Interviewer: The target is a PilZ domain-containing protein from Betaproteobacteria, possibly a single domain of it.

Target sequence: MTTPPEDVDALFDAPAAPPAPVLPTNPILGGAPSADGRKEHRVKVSWPARVQLPSGKVIELRVRDLSESGVGLLTEFHIPPSTVLNFVVGVPGLHEPTKITPVTGTIKTTYVVVQGRDLCCGGMWVSLPAEGRDILDKWIRRLRK

Starting minibinder: SPPSPAAAARNKRLARRMFREYRKQGVVVSEEQRRSWYRELGVAGEDELTANQVEKLRLRLAAALRRQPQ

A model of the two together, with the target as the first chain:
Amino acid sequence: MTTPPEDVDALFDAPAAPPAPVLPTNPILGGAPSADGRKEHRVKVSWPARVQLPSGKVIELRVRDLSESGVGLLTEFHIPPSTVLNFVVGVPGLHEPTKITPVTGTIKTTYVVVQGRDLCCGGMWVSLPAEGRDILDKWIRRLRK
Amino acid sequence: SPPSPAAAARNKRLARRMFREYRKQGVVVSEEQRRSWYRELGVAGEDELTANQVEKLRLRLAAALRRQPQ
Repeated sequence: MTTPPEDVDALFDAPAAPPAPVLPTNPILGGAPSADGRKEHRVKVSWPARVQLPSGKVIELRVRDLSESGVGLLTEFHIPPSTVLNFVVGVPGLHEPTKITPVTGTIKTTYVVVQGRDLCCGGMWVSLPAEGRDILDKWIRRLRK
Repeated sequence: SPPSPAAAARNKRLARRMFREYRKQGVVVSEEQRRSWYRELGVAGEDELTANQVEKLRLRLAAALRRQPQ
């Protein structure tokens, strides 16, 4: 291979039709940022990503945070809850930050959280192949220390 | 000027119902963001909201809901 790093935008061409969504049962008034109420520790990142809506439209956004169960996406747009999205994030190498590795999967949206002028869309993994899982888990462990 | 106790109680119930209804549509406002909005409105919390202030908050929630991909 003679042309690294890979173009992250080209990584978003792999759509998938994921299974039926799982709805949150009862969001609480008072605005907890976590969609499921669980106190899973999320680590902060700022990685480029793209999602593909069921319509086929692709939206560019950034991963703001992640955990074992999901991601928080900084977005300009409201995405309805329980929407299943094809998802790709460009992940920097742990020891080679200029080397970007694509991690592809599917997520199901939970809520959009209003924070100032920003919206943060929560997504829970519907599908995350083992290679991508390993890459993300290593980053989570690194950033939690 | 602050609303009467009866109006304040009604406005608090309306605001709580409003936040709940928007949450059902997938729009959530964090506690920190709510405190920031109250500060911008010049009130200490939900107990001091006027009806006009509840409507101002509703418009902010509606704006967030209307942000759709093209």

Designer: All structures and binding effects here are computed predictions, not measurements.

Interviewer: The first candidate makes Val28→Trp and Pro69→Met in the binder's loops. Val28 packs against the target's Tyr111 and pairs backbones with its Val112 and Val114. Pro69 rests on the target's Leu53, Lys57, Ile59 and Phe77. Does binding get better or worse?

Designer: Much worse, most likely. No reliable bound arrangement emerges. Both spots may be too snug for larger side chains, but either substitution could be responsible.

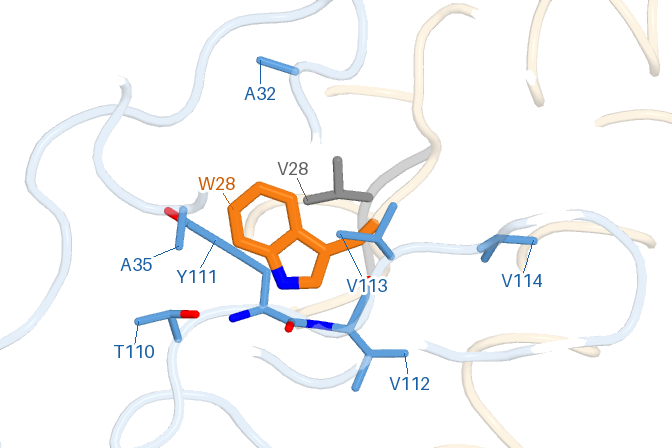
Val28→Trp near the target's Tyr111 to Val114, with the old side chain gray, the new one orange and target residues blue. Only one of the repeated predictions is pictured each time, with dashes for its possible hydrogen bonds; the text counts only contacts that most of the models share.

Interviewer: Next come Gly26→Trp and Arg34→Phe. Gly26, in a loop, has a backbone hydrogen bond to the target's Val112, while Arg34, in helix 2, has no lasting contact. Would this mature affinity?

Designer: No, predicted affinity erodes sharply, and the binder's placement becomes uncertain. Tryptophan might crowd the backbone pairing, though I can't separate that from the phenylalanine's effect.

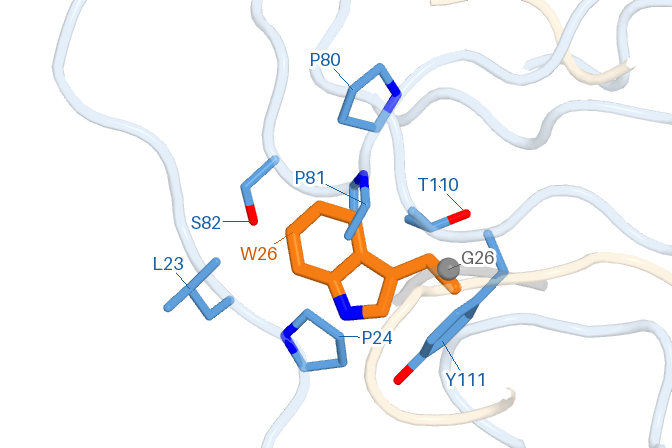
Gly26→Trp near the target's Pro81, Thr110 and Tyr111.

Interviewer: Leu65, in helix 3, leans on the target's His78. Is Leu65→Val a downgrade from the starting design?

Designer: No, it's a large predicted upgrade, and becomes the best design so far. The binder shifts, and Val65 both packs against His78 and hydrogen-bonds to it through the backbone, while the binder's Gln25 gives up its own bond to that histidine. Perhaps the swap lets the end of the helix settle more comfortably.

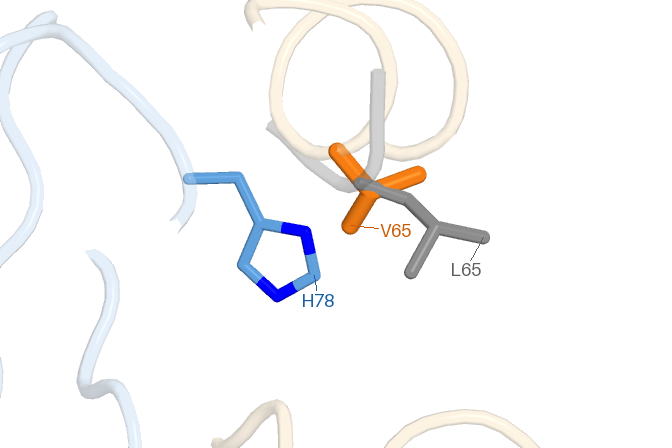
Leu65→Val beside the target's His78.

Interviewer: Now Val28→Ile with Gln33→Glu. Val28 currently touches the target's Val8, Tyr111 and Val113, alongside its backbone pairing. Gln33, in helix 2, touches the target's Val114 and bonds to its Gly116 backbone. Better, worse or tie?

Designer: Better, by prediction, so both carry forward. In a shifted pose, Ile28 keeps those contacts except Val8. Glu33 keeps glutamine's contacts and adds packing against the target's Gln115. A carboxylate is a good acceptor for a backbone NH, which may help, but this pair alone can't assign credit.

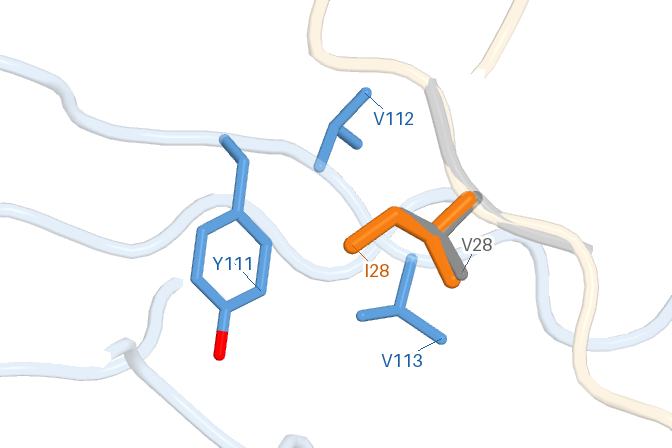
Val28→Ile beside the target's Tyr111, Val112 and Val113.

Interviewer: What happens to binding with Val65→Leu and Pro69→Ala? Val65 sits against the target's His78, and Pro69 against its Leu53, Lys57, Ile59 and Phe77.

Designer: It most likely gets far worse, with no dependable docking. This undoes an earlier gain and removes a rigid ring from a largely hydrophobic patch, so both plausibly contribute.

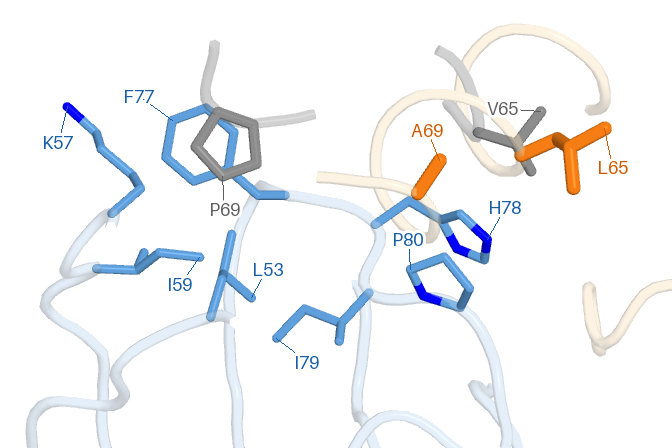
Val65→Leu and Pro69→Ala near the target's Leu53, Ile59, Phe77 and His78.

Interviewer: Would Glu32→Ala with Ala64→Leu mature affinity? Glu32, in helix 2, has no regular partner, and Ala64, in helix 3, only grazes the target's His78 and Leu119.

Designer: Yes, predicted affinity improves, making this the best design so far. Ala32 stays out of contact. The pose moves, and Leu64 reaches the target's Val114 as the binder's Glu33 leaves it. Covering that valine with a hydrophobic side chain is a plausible reason, although the leucine isn't tested alone.

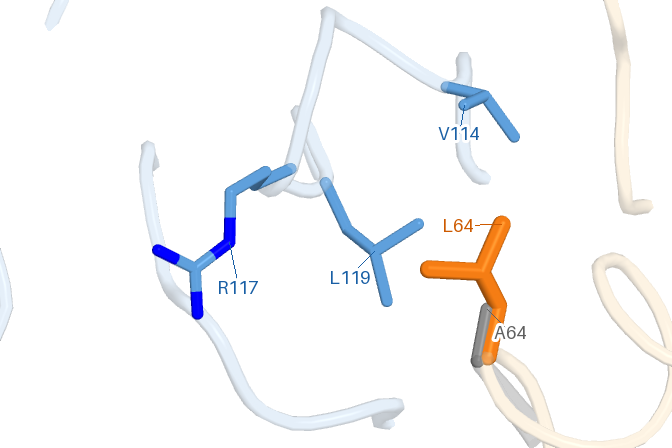
Ala64→Leu near the target's Val114, Arg117 and Leu119.

Interviewer: Glu33 now packs against the target's Gln115 and bonds to its Gly116 backbone. Should Glu33→Asp count as a downgrade?

Designer: Yes, a large one in the predictions. Asp33 merely brushes the target's Val114, Gln115 and Gly116, and the binder's Leu64 loses Val114. The charge is unchanged, so I infer that side-chain length matters.

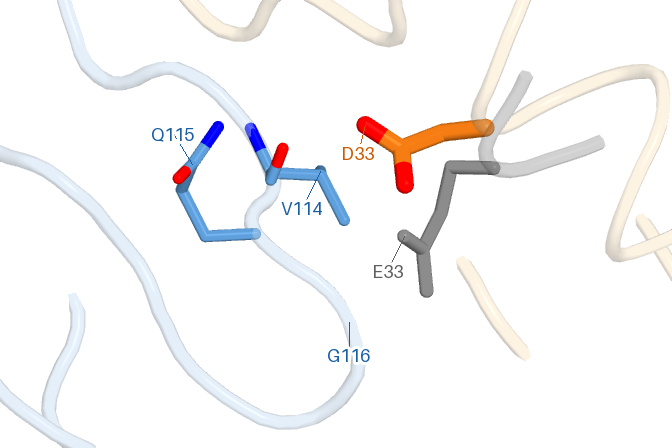
Glu33→Asp beside the target's Val114, Gln115 and Gly116.

Interviewer: How would you tag Leu64→Val with Val65→Lys? Leu64 covers the target's Val114, and Val65 packs against and bonds to its His78.

Designer: A predicted tie, so neither is kept. The binder repositions: Val64 touches the target's Val114 and Leu119, Glu33 regains Val114, and Lys65 packs against His78 without the hydrogen bond. Either both substitutions are tolerated, or a gain offsets a loss.

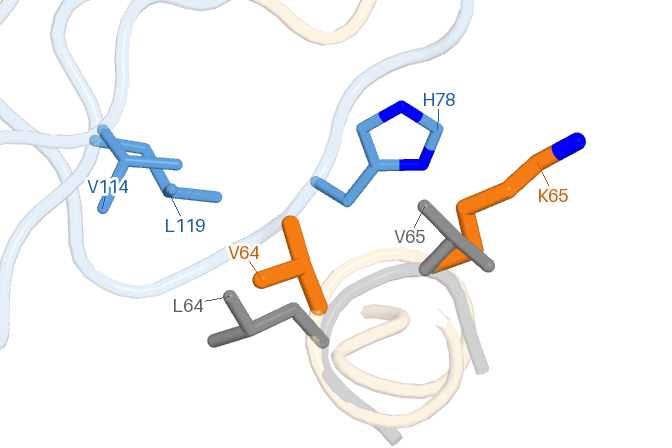
Leu64→Val and Val65→Lys near the target's His78, Val114 and Leu119.

Interviewer: Take Arg60→Tyr with Arg67→Lys. Arg60, in helix 3, hardly reaches the target's Gly116. Arg67, in the tail, bonds to the backbones of the target's Glu76 and Arg117, and pairs its own backbone with His78. Better or worse binding?

Designer: Far worse, most likely. Tyr60 gains a bond to the Gly116 backbone, but Lys67 only rests on the target's Phe77, and the binder's Pro69 slips off the target's Leu53 as the pose changes. Lysine may be unable to bridge separate backbone groups as arginine's broad guanidinium can, though the tyrosine could also be at fault.

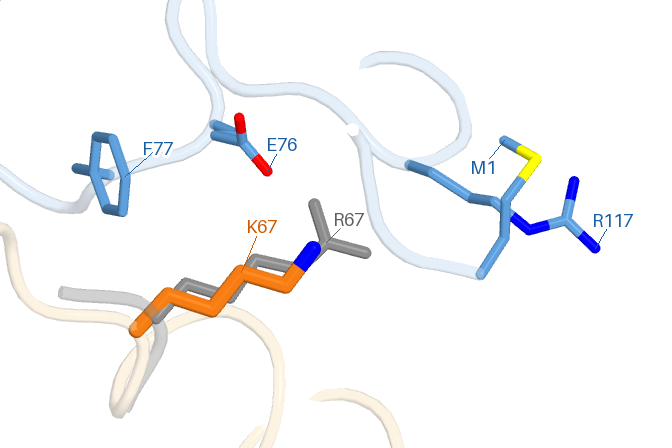
Arg67→Lys near the target's Glu76, Phe77 and Arg117.

Interviewer: Gly26 pairs with the target's Val112, and Val29, in the same loop, touches its Val114. Are Gly26→Ile and Val29→Tyr affinity-maturing?

Designer: No, expected affinity falls steeply, and no trustworthy complex forms. Extra bulk may disturb the loop's fit along the target strand, but I can't say at which position.

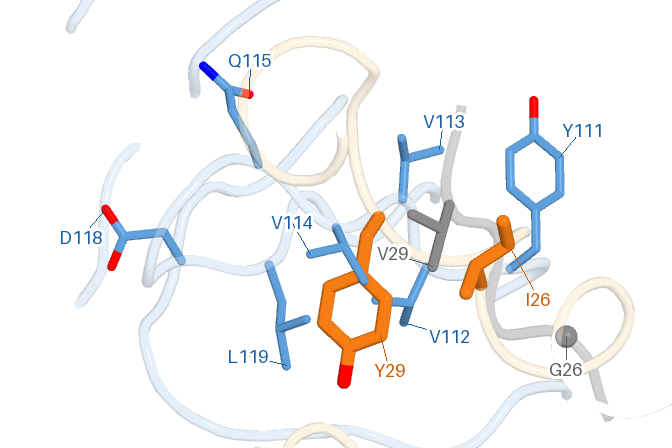
Gly26→Ile and Val29→Tyr along the target's Tyr111 to Gln115.

Interviewer: Is Glu33→Ser with Pro69→Thr a step down? Glu33 contacts the target's Gln115 and Gly116, and Pro69 now covers its Leu53, Ile59 and Phe77.

Designer: Yes, a big predicted step down. Ser33 bonds to the target's Val114 backbone instead. Thr69 keeps proline's partners, yet the binder's Val65 stops packing against the target's His78, and its Gln70 loses a bond to the target's Lys57. Serine's short reach, a looser tail, or both could explain it.

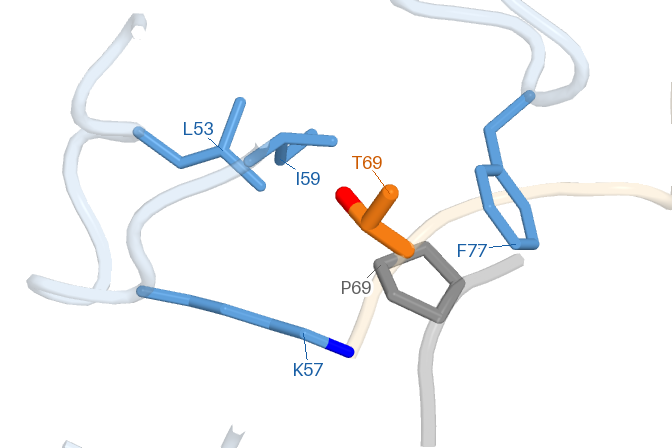
Pro69→Thr beside the target's Leu53, Lys57, Ile59 and Phe77.

Interviewer: Arg67→Glu replaces the residue linking the target's Glu76, His78 and Arg117. Better, worse or tie?

Designer: Worse, by a wide predicted margin. Glu67 holds no stable contact. The shifted binder picks up the target's His78 through Gln25 and Val27, but Ile28, Leu64 and Pro69 each lose packing. A carboxylate can't donate hydrogen bonds to backbone carbonyls, which probably costs the tail its anchor.

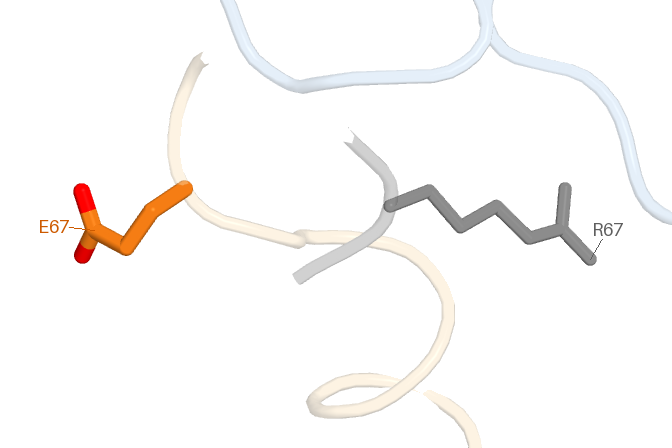
Arg67→Glu, with no target residue near enough to be shown.

Interviewer: Which way does binding go with Glu33→Asp and Gln68→Arg? Glu33 meets the target's Gln115 and Gly116, while Gln68, in the tail, skims its Phe77 and His78.

Designer: Most likely far worse. Arg68 only skims Phe77. In this altered pose Asp33 does bond to Gly116, but lacks the Gln115 packing, so that bond alone seems insufficient. Aspartate by itself already gives a large predicted loss, leaving arginine's effect unclear.

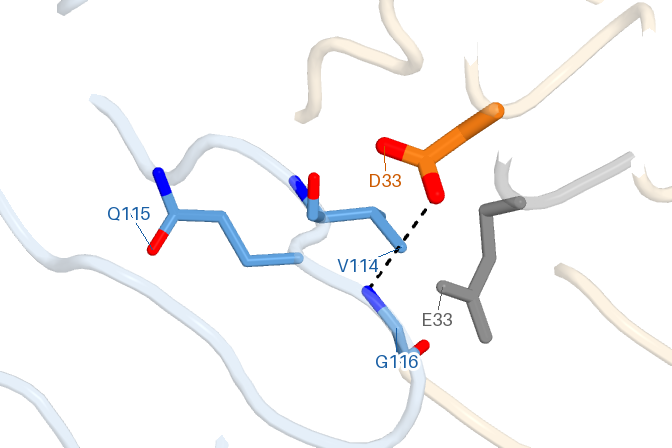
Glu33→Asp near the target's Val114, Gln115 and Gly116.

Interviewer: Would Arg67→Asp mature affinity, in place of arginine's bonds to the target's Glu76, His78 and Arg117?

Designer: No, it erodes predicted affinity. Asp67 just grazes the target's Phe77, the pose shifts, and the binder's Pro69 leaves the target's Leu53 and Ile59. Missing hydrogen-bond donors are again the likely cause. The contacts don't explain why the loss is milder than with glutamate.

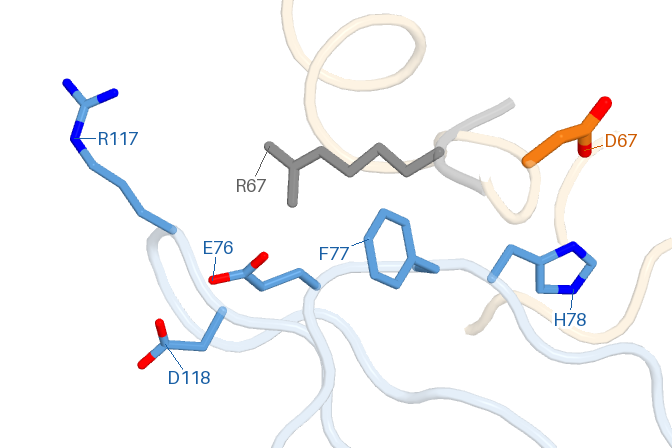
Arg67→Asp near the target's Glu76, Phe77, His78 and Arg117.

Interviewer: Consider Gly26→Asp with Gln68→Ile. Gly26 pairs with the target's Val112, and Gln68 lightly touches its Phe77 and His78. A downgrade?

Designer: No, essentially a lateral move in the predictions, and it isn't carried forward. Asp26 keeps the pairing and adds the target's Pro81 and Tyr111, while Ile68 packs against His78. The binder shifts and its Gln70 loses the target's Lys57, perhaps cancelling those gains. Glycine apparently isn't essential at position 26.

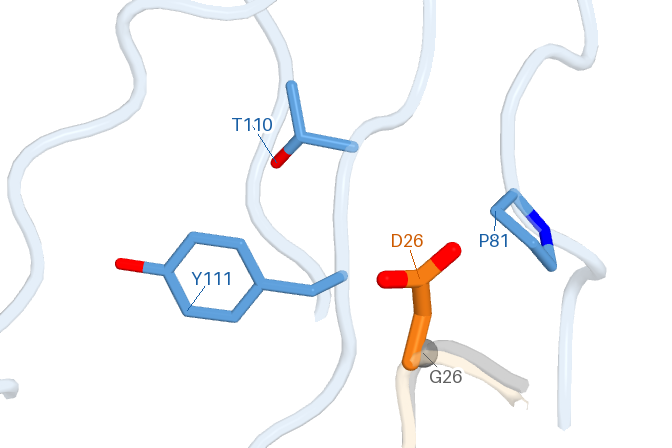
Gly26→Asp beside the target's Pro81, Thr110 and Tyr111.

Interviewer: Ile28 packs against the target's Tyr111 and Val113 and pairs with its Val112 and Val114. What's your tag for Ile28→Val?

Designer: A predicted tie, so isoleucine stays. Valine makes the same contacts, and both are beta-branched residues suited to an extended backbone. This suggests that Gln33→Glu supplied the earlier joint gain, although the surrounding design has since changed.

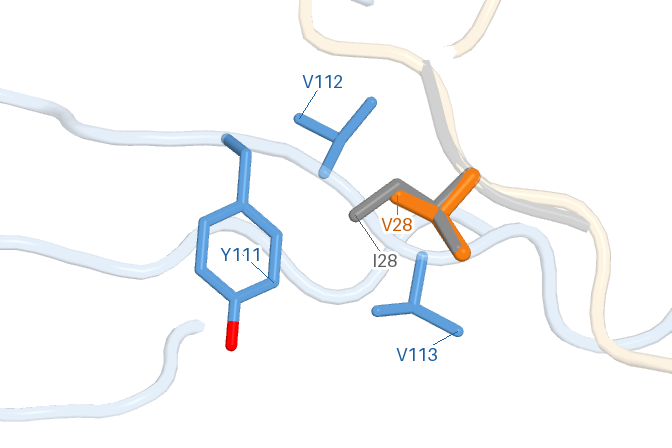
Ile28→Val against the target's Tyr111, Val112 and Val113.

Interviewer: Glu31, in helix 2, has no consistent contact with the target. Does Glu31→Pro help or hurt binding?

Designer: Most likely neither, and it isn't adopted. Pro31 also stays clear of the target. Proline is often tolerated at the beginning of a helix, which may be why it costs so little.

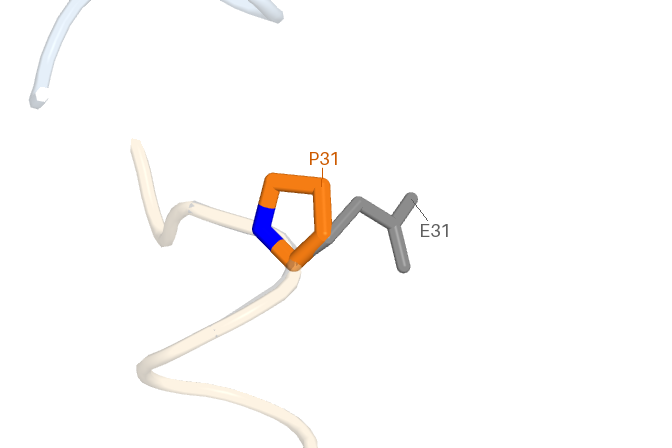
Glu31→Pro, with no target residue within drawing distance.

Interviewer: Would Glu33→Ser with Val65→Tyr mature affinity? Glu33 engages the target's Gln115 and Gly116, and Val65 its His78.

Designer: No, predicted affinity drops heavily, and the binder finds no convincing position. Serine may fall short and tyrosine may crowd His78, but their effects can't be told apart.

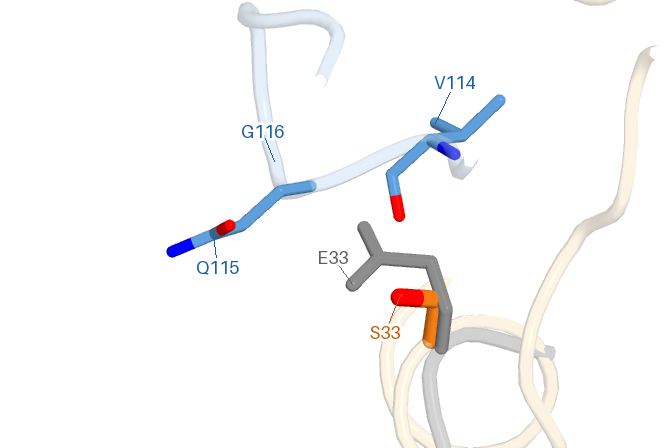
Glu33→Ser near the target's Val114, Gln115 and Gly116.

Interviewer: Is Arg67→Leu a downgrade from the best design so far, where arginine ties together the target's Glu76, His78 and Arg117?

Designer: Yes, a large predicted downgrade. Leu67 makes only glancing contact with the target's Glu76, Phe77 and His78, though the binder shifts and its Val27 reaches His78. Hydrophobic bulk seems no substitute for arginine's hydrogen bonds.

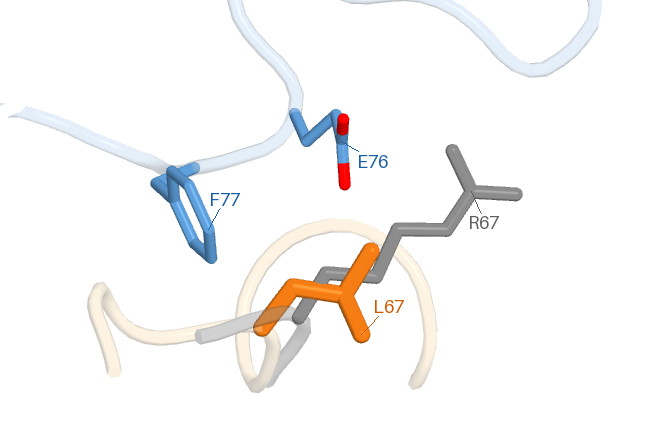
Arg67→Leu near the target's Glu76 and Phe77.

Interviewer: Which design comes out best overall?

Designer: The one carrying Val28→Ile, Glu32→Ala, Gln33→Glu, Ala64→Leu and Leu65→Val. It is predicted to bind far better than the start, with a confidently modelled interface.

Final sequence: SPPSPAAAARNKRLARRMFREYRKQGVIVSEAERRSWYRELGVAGEDELTANQVEKLRLRLAALVRRQPQ

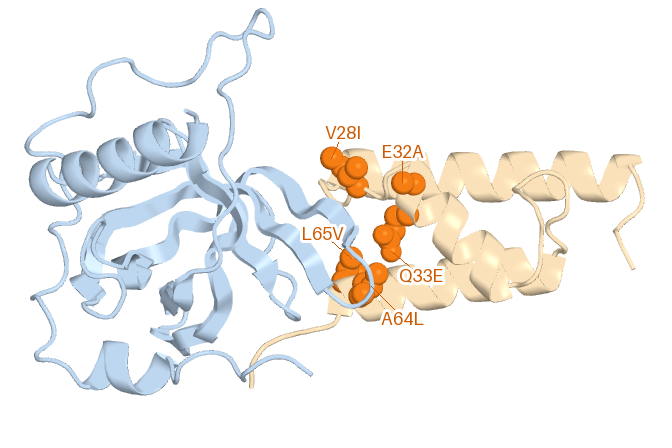
The final complex, with the target pale blue, the binder pale orange and side chains that differ from the start as orange spheres.

Interviewer: What does this target want from a binder?

Designer: The predictions favor backbone pairing from binder positions 26 and 28 to the target's Val112 and Val114, with valine or isoleucine at 28. The binder's Val29, Trp37 and Leu64 give Val114 hydrophobic cover. Position 33 does best with glutamate, long enough to meet both the target's Gln115 and Gly116.

At the binder's other end, they favor valine over leucine at 65, against the target's His78, and arginine at 67, bonding to the target's Glu76 and Arg117 backbones. Proline at 69 covers the target's Leu53, Ile59 and Phe77, although its replacements all come paired with other substitutions.

They argue against shortening Glu33 or replacing Arg67. Less certainly, since the evidence comes from pairs, they discourage large aromatic side chains at binder positions 26, 28, 29 and 65.